# Mutating a nanobody against a Burkholderia DUF3331 protein

The target was a DUF3331 domain-containing protein from Burkholderia stagnalis.

Target sequence: MLNFTESPIGDARRSTRKRADRVISPLRPQLFVTILEAGDDALLIRWVESGRCHYGEQRWRLRAAARPGRCAISGQPIAPGEPVFRPVLRPAPVNGDEMIRPASVPRAGVTRDPCGTG

Starting nanobody, numbered sequentially rather than by an antibody scheme: QVQLQESGGGLVQAGGSLRLSCAASAAVSKLAFYGWYRQAPGKERAAAAAADRDGDTWAADSVKGRFTISRDNAKNTVYLQMNSLKPEDTAVYYCAALYSSGYWRWYWGQGTQVTVSS

Predicted complex (target, then binder):
Amino acid sequence: MLNFTESPIGDARRSTRKRADRVISPLRPQLFVTILEAGDDALLIRWVESGRCHYGEQRWRLRAAARPGRCAISGQPIAPGEPVFRPVLRPAPVNGDEMIRPASVPRAGVTRDPCGTG
Amino acid sequence: QVQLQESGGGLVQAGGSLRLSCAASAAVSKLAFYGWYRQAPGKERAAAAAADRDGDTWAADSVKGRFTISRDNAKNTVYLQMNSLKPEDTAVYYCAALYSSGYWRWYWGQGTQVTVSS
């Protein structure tokens, strides 16, 4: 199943310098993910996964998903060919197959309110 | 705001070729991600081919080597070249694009029918 959602993203031309919230990933309880910066087609990610790998600052870019999986932030399913953020460091990092859906990226300056649409 | 309009679908015999076009009302040079997605009767919509901002392309295993996605910035159009068509390629084909002008906003075309007869 392809799961595309239309989500406005805040003005990423000025990267936010706000404290980024650390997320305990629904995929694994030892995995903590922080979006340090969010740009137009790139993220700066902190990835802390006990017993596997730790990246204090890791560049992720928008790519087609090569295989099915689940979003590291939301746990939502990902189908092949779906746009996802993935690590772009070479040689491939230990977490090189991990994915984050664009809909899971918080937007600076966007008010989230039960009465608001978005 | 952004309109995508597909064309080029139709009826073709197995082994034939078709070229789908997707005309965009905004500059395709600003696309963060674009793709062709298809839905066969009784099936979920699935990605056929996609490309990222860097021009790296992806194609589903079922169409790899037969379908080629491309972009023409001068004509402001995204294409899907479909060769060696098979009856199982029969589907409605949708163009979809993700623009990087500060928002993660998906735009979808209305779809174009491709029917491949044996």

All structures and binding outcomes here were predicted by computer, and none was measured experimentally.

## Round 1: F33L and D54T

With F33L in CDR1 and D54T in CDR2, predicted binding was far weaker than for the starting design. The binder's Phe33 had rested against target Arg63, Ala64 and Pro83, while its Asp54 formed salt bridges with target Arg61 and Arg63. The variant had no reliable pose, and losing either the ring or the charge could have been responsible.

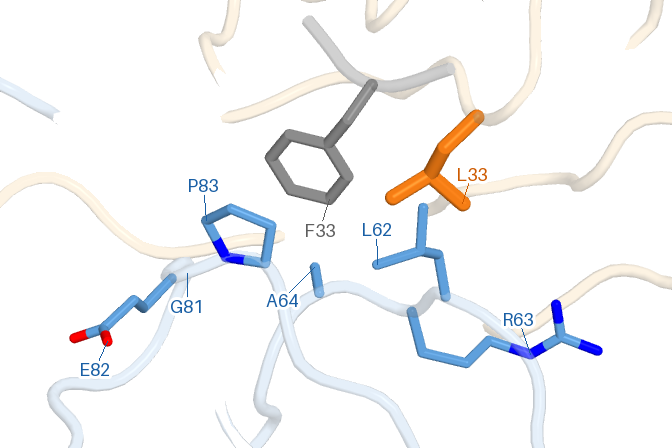
F33L near target Arg63, Ala64 and Pro83, with the old side chain gray, the new one orange and target residues blue. Here and below, any dashes link polar atoms that lie close in one sampled model; the text goes by what most predictions agree on, which may be fewer bonds.

## Round 2: R53N, D54E and R105N

R53N and D54E in CDR2, with R105N in CDR3, left the ranking about level. In a shifted pose, Asn53 offered target Asp41 a hydrogen bond in place of Arg53's salt bridge, and Glu54 kept the pairing with target Arg61 and Arg63. Position 105 lost only a glancing contact with target Glu6. Preserving the polar partnerships was apparently enough.

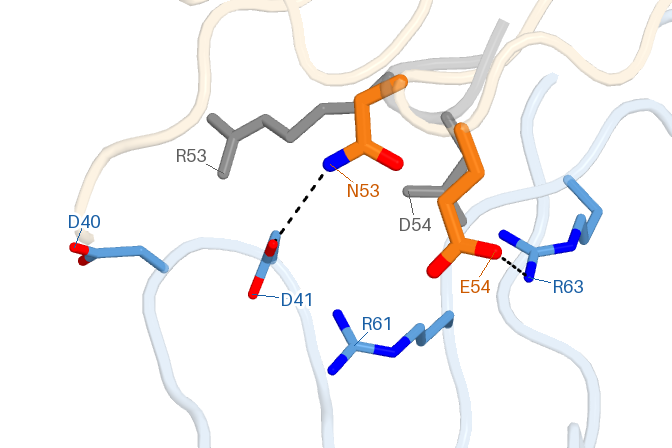
R53N and D54E with target Asp40, Asp41, Arg61 and Arg63.

## Round 3: D52Y and D54N

The CDR2 pair D52Y and D54N underperformed badly in silico. Both aspartates had formed salt bridges with target Arg63, and without them no dependable pose emerged. This basic patch may need an acidic partner, or tyrosine may have been too bulky at 52.

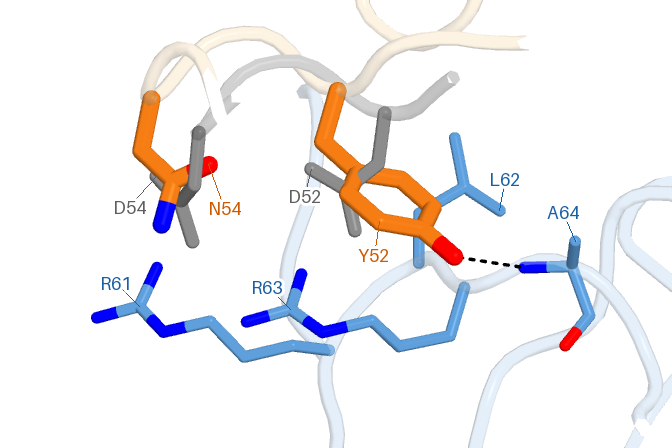
D52Y and D54N beside target Arg61, Leu62, Arg63 and Ala64.

## Round 4: F33R and R53Q

Combining F33R with R53Q was expected to hurt severely. The variant could not be placed with confidence. Plausibly, a positive charge at 33 was unwelcome beside target Arg63, though the mutations also removed the phenyl ring and the charge that paired with target Asp41.

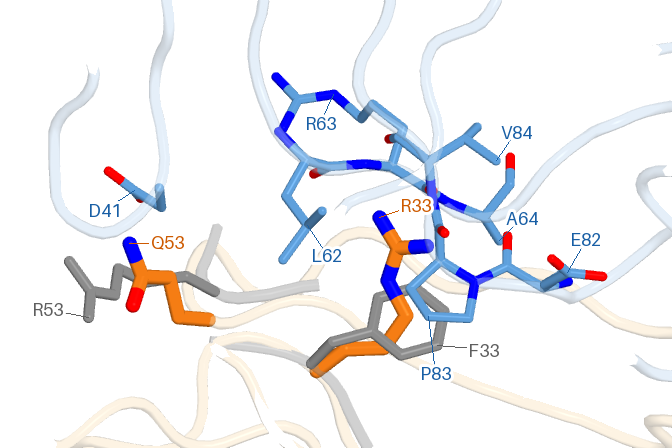
F33R and R53Q laid onto the earlier pose, near target Asp41, Arg63, Ala64 and Pro83.

## Round 5: F33H, R53M and Y103R

A variant carrying F33H, R53M and, in CDR3, Y103R ranked far lower. It docked differently: His33 lay against target Ala64 and Gly81, away from Pro83, and Met53 met target Arg63 instead of Asp41. Position 103 made no lasting contact before or after. The smaller, more polar ring and the lost salt bridge may both have loosened the original arrangement.

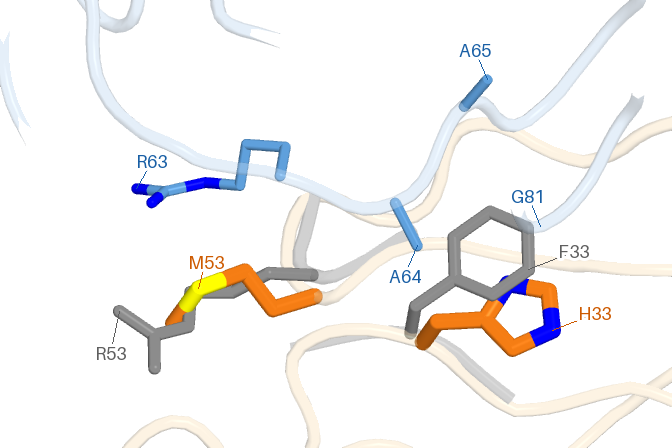
F33H and R53M near target Arg63, Ala64 and Gly81, with the old binder laid onto the new pose.

## Round 6: D54L and G102V

Predicted binding hardly changed with D54L and the CDR3 mutation G102V. The pose shifted, and neither new residue held on to the target, whereas Gly102 had grazed target Asp40. Asp54's salt bridges therefore seemed dispensable, casting suspicion on F33L in round 1 and D52Y in round 3.

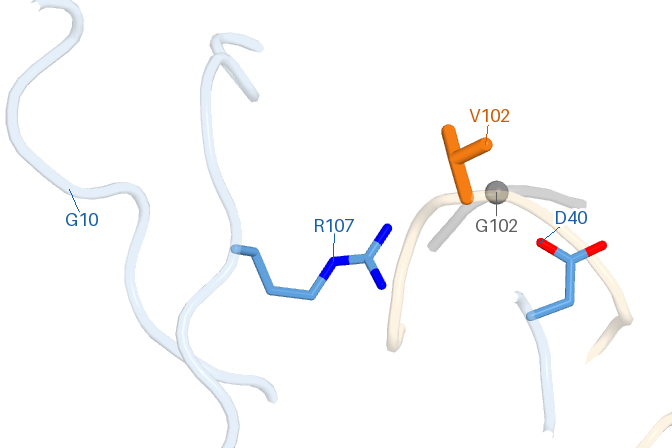
G102V with target Gly10, Asp40 and Arg107.

## Round 7: F33V and R53Y

The design with F33V and R53Y was predicted to bind much more weakly. No convincing pose was found. Valine probably could not cover the surface that Phe33 had, and tyrosine could not replace Arg53's charge opposite target Asp41.

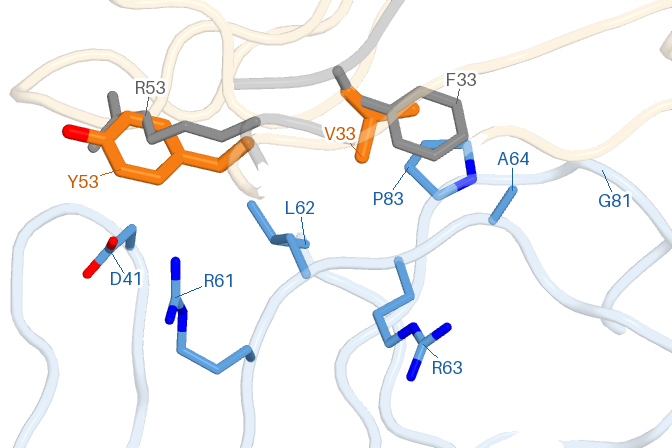
F33V and R53Y near target Asp41, Arg63, Ala64 and Pro83.

## Round 8: F33Y and Y103D

F33Y with Y103D performed on a par with the starting design in silico. In a shifted pose, Tyr33 gave up target Arg63 but kept Ala64 and Pro83, reached Glu82 and hydrogen-bonded to the Gly81 backbone. Asp103 stayed clear of the target. Set against leucine, arginine, histidine and valine, this suggested that position 33 suited a six-membered aromatic ring.

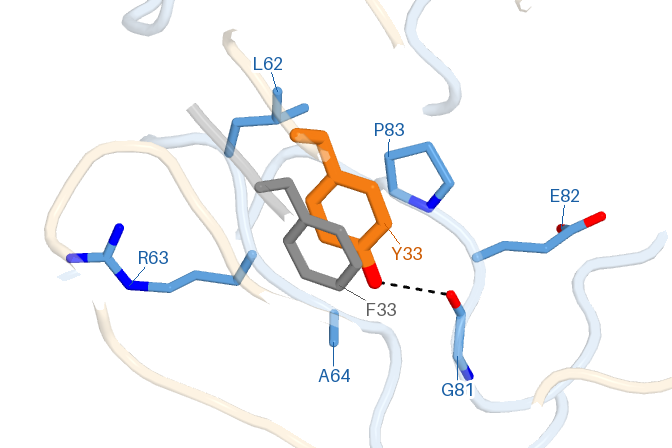
F33Y with target Arg63, Ala64, Gly81, Glu82 and Pro83.

## Round 9: D54E and Y103G

D54E and Y103G together were expected neither to help nor to hurt. Glu54 retained the salt bridge to target Arg63 but not to Arg61, again indicating latitude at 54. Tyr103 had no stable contact to lose.

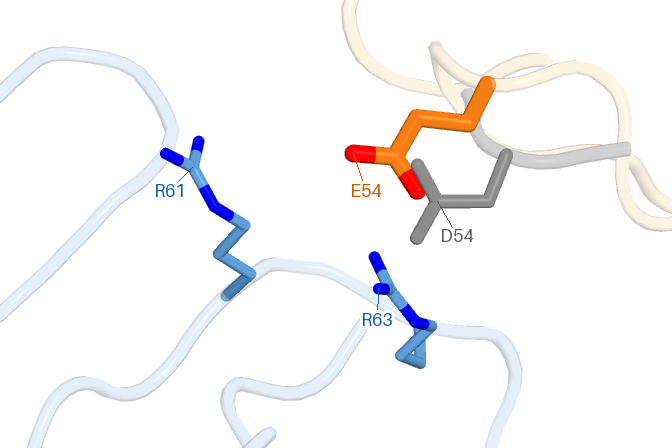
D54E facing target Arg61 and Arg63.

## Round 10: Y103M and W104Y

Predicted binding was stronger with Y103M and W104Y in CDR3, and this variant became the best design so far. Trp104 had lain against target Asp40, Asp41, Leu62, Phe85 and Pro102. As the pose shifted, Tyr104 left Asp41 and Leu62, gained Val105 and Arg107, and hydrogen-bonded to the Gly39 backbone. Met103 also reached target Arg107. The smaller ring may have fitted better, but either mutation could have supplied the gain.

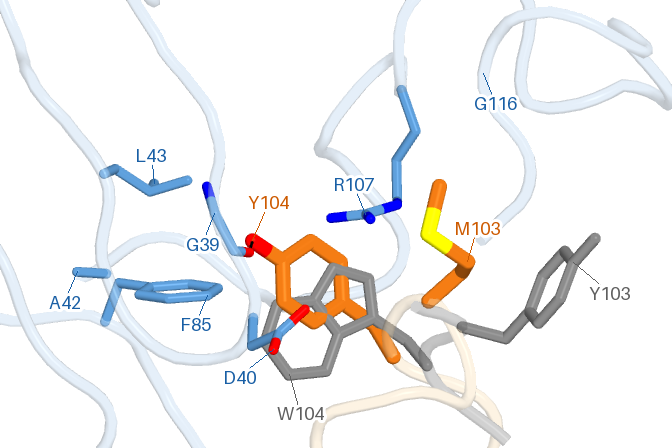
W104Y and Y103M near target Gly39, Asp40, Phe85 and Arg107.

## Round 11: R53Y and Y104L

R53Y and Y104L underperformed the round 10 design in silico. Tyr53 only brushed target Asp41 and Arg61, with no salt bridge. Leu104 kept target Asp40 and Arg107 but lost Gly39, Phe85, Pro102 and Val105, suggesting that this largely nonpolar patch preferred a ring. The pose also moved, breaking framework Tyr37's hydrogen bond to the target Gly81 backbone and the packing of binder Leu98 and Met103.

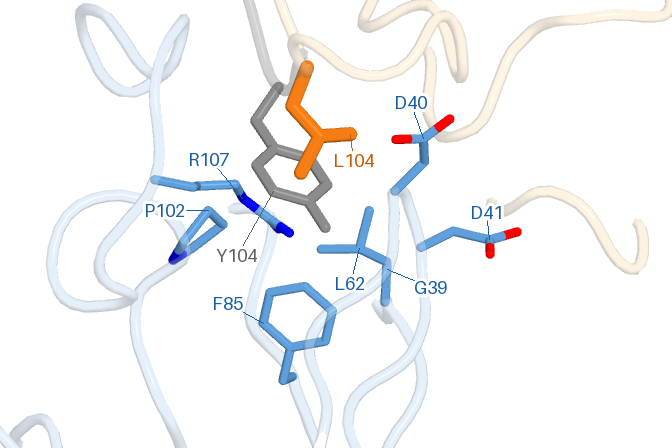
Y104L near target Gly39, Asp40, Phe85, Pro102 and Arg107.

## Round 12: S101G and W106R

The CDR3 mutations S101G and W106R ranked higher, and both were carried forward. Arg106 preserved tryptophan's packing on target Pro83 and added a salt bridge to Glu82, as arginine's long stem and charged tip allow. Gly101 hydrogen-bonded through its backbone to target Asp40, where serine had made no firm contact. Together these apparently outweighed binder Leu98's separation from target Pro102.

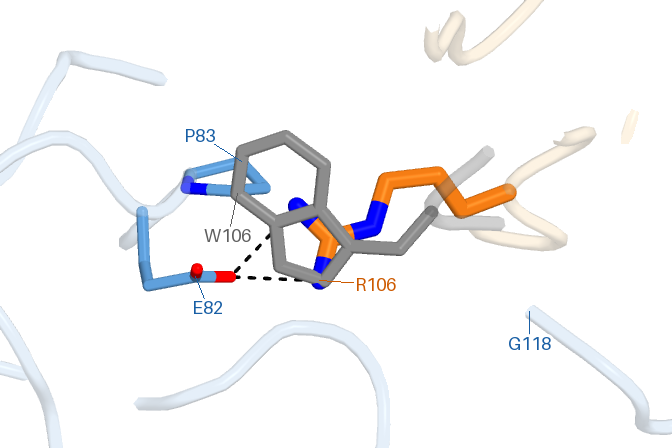
W106R beside target Glu82 and Pro83.

## Round 13: S100T and Y104F

S100T and Y104F, both in CDR3, ranked alongside the round 12 design. Thr100 sat against target Asp40 as serine had. Phe104 lost target Gly39, hydrogen bond included, and Val105, but stayed on Asp40, Phe85 and Pro102. The ring thus seemed to matter more than its hydroxyl.

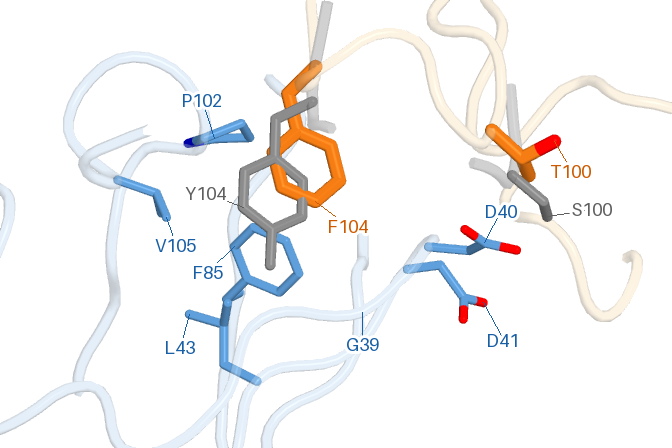
Y104F and S100T near target Gly39, Asp40, Phe85, Pro102 and Val105.

## Round 14: G101L and R105H

G101L and R105H made little difference to predicted binding. Position 101 lost its hydrogen bond to target Asp40, and 105 remained unengaged. Binder Tyr104 also left Asp40, while Leu98 returned to target Pro102, perhaps in compensation. Glycine was evidently not essential at 101.

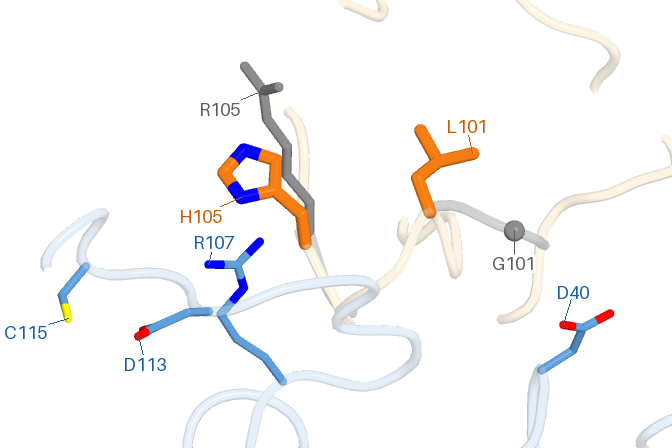
G101L and R105H near target Asp40, Arg107, Asp113 and Cys115.

## Round 15: Y99T, S100A and G102P

With Y99T, S100A and G102P in CDR3, the nanobody was predicted to bind more tightly and became the best design so far. The binder's new Pro102 reached target Thr111, which glycine had not, and may have stiffened the loop. Ala100 stayed against target Asp40, while position 99 remained out of contact.

Elsewhere, binder Arg53 switched its salt bridge from target Asp41 to Asp40, and Leu98 regained target Pro102. Against this, binder Asp54 drew near the like-charged target Asp41, Gly101 lost its earlier hydrogen bond to target Asp40, and Tyr104 packed less on target Gly39. No single mutation could be credited.

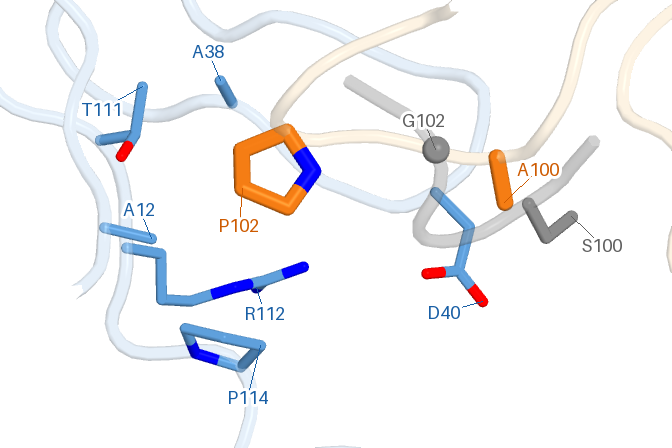
G102P and S100A near target Asp40 and Thr111, with the old binder laid onto the new pose.

## Round 16: D52T and L98N

D52T in CDR2 and L98N in CDR3 ranked about equal to the round 15 design and were not kept. Thr52 lost the salt bridge to target Arg63, but binder Asp56 took it up, suggesting that another nearby acid could serve. Asn98 only skimmed target Pro83 and Pro102, where leucine had packed on both and on Leu62. Relief of the repulsion between binder Asp54 and target Asp41 may have offset this.

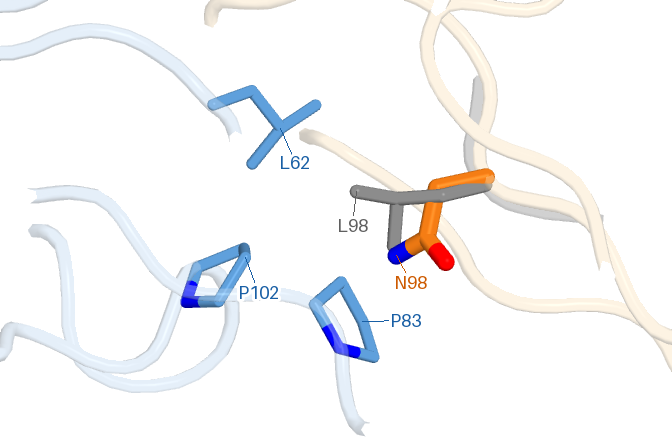
L98N with target Leu62, Pro83 and Pro102.

## The final design and what the target favors

The round 15 design was the best overall, ranking far higher than the start with a confidently predicted interface. It carried Y99T, S100A, S101G, G102P, Y103M, W104Y and W106R, all in CDR3.

Final sequence: QVQLQESGGGLVQAGGSLRLSCAASAAVSKLAFYGWYRQAPGKERAAAAAADRDGDTWAADSVKGRFTISRDNAKNTVYLQMNSLKPEDTAVYYCAALTAGPMYRRYWGQGTQVTVSS

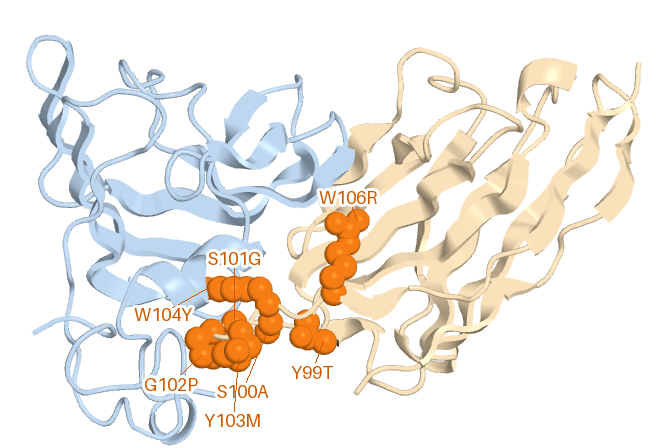
The final complex, with the target pale blue, the binder pale orange and side chains that differ from the start as orange spheres.

Although mutations were never tested singly, the predictions favor phenylalanine or tyrosine at two binder positions: 33, over target Ala64 and Pro83, and 104, against target Phe85 and Pro102. They also favor complementary charges: an acid facing target Arg63, as binder Asp52 does, arginine or a hydrogen-bonding asparagine at 53 near target Asp40 and Asp41, and arginine at 106 beside target Glu82.

Small residues at binder positions 100 and 101 suit the approach to target Asp40, with Gly101 bonding backbone to backbone in the final model. At the edge, binder Pro102 and Met103 meet target Thr111 and Pro106. Binder Tyr37, Ala47 and Trp58, never mutated, surround target Gly81, while positions 54 and 105 appear tolerant.

The predictions argue against aliphatic, basic or small polar rings' side chains at 33, namely leucine, valine, arginine and histidine, and against leucine at 104, tyrosine or methionine at 53, and removing the acids at 52 and 54 together.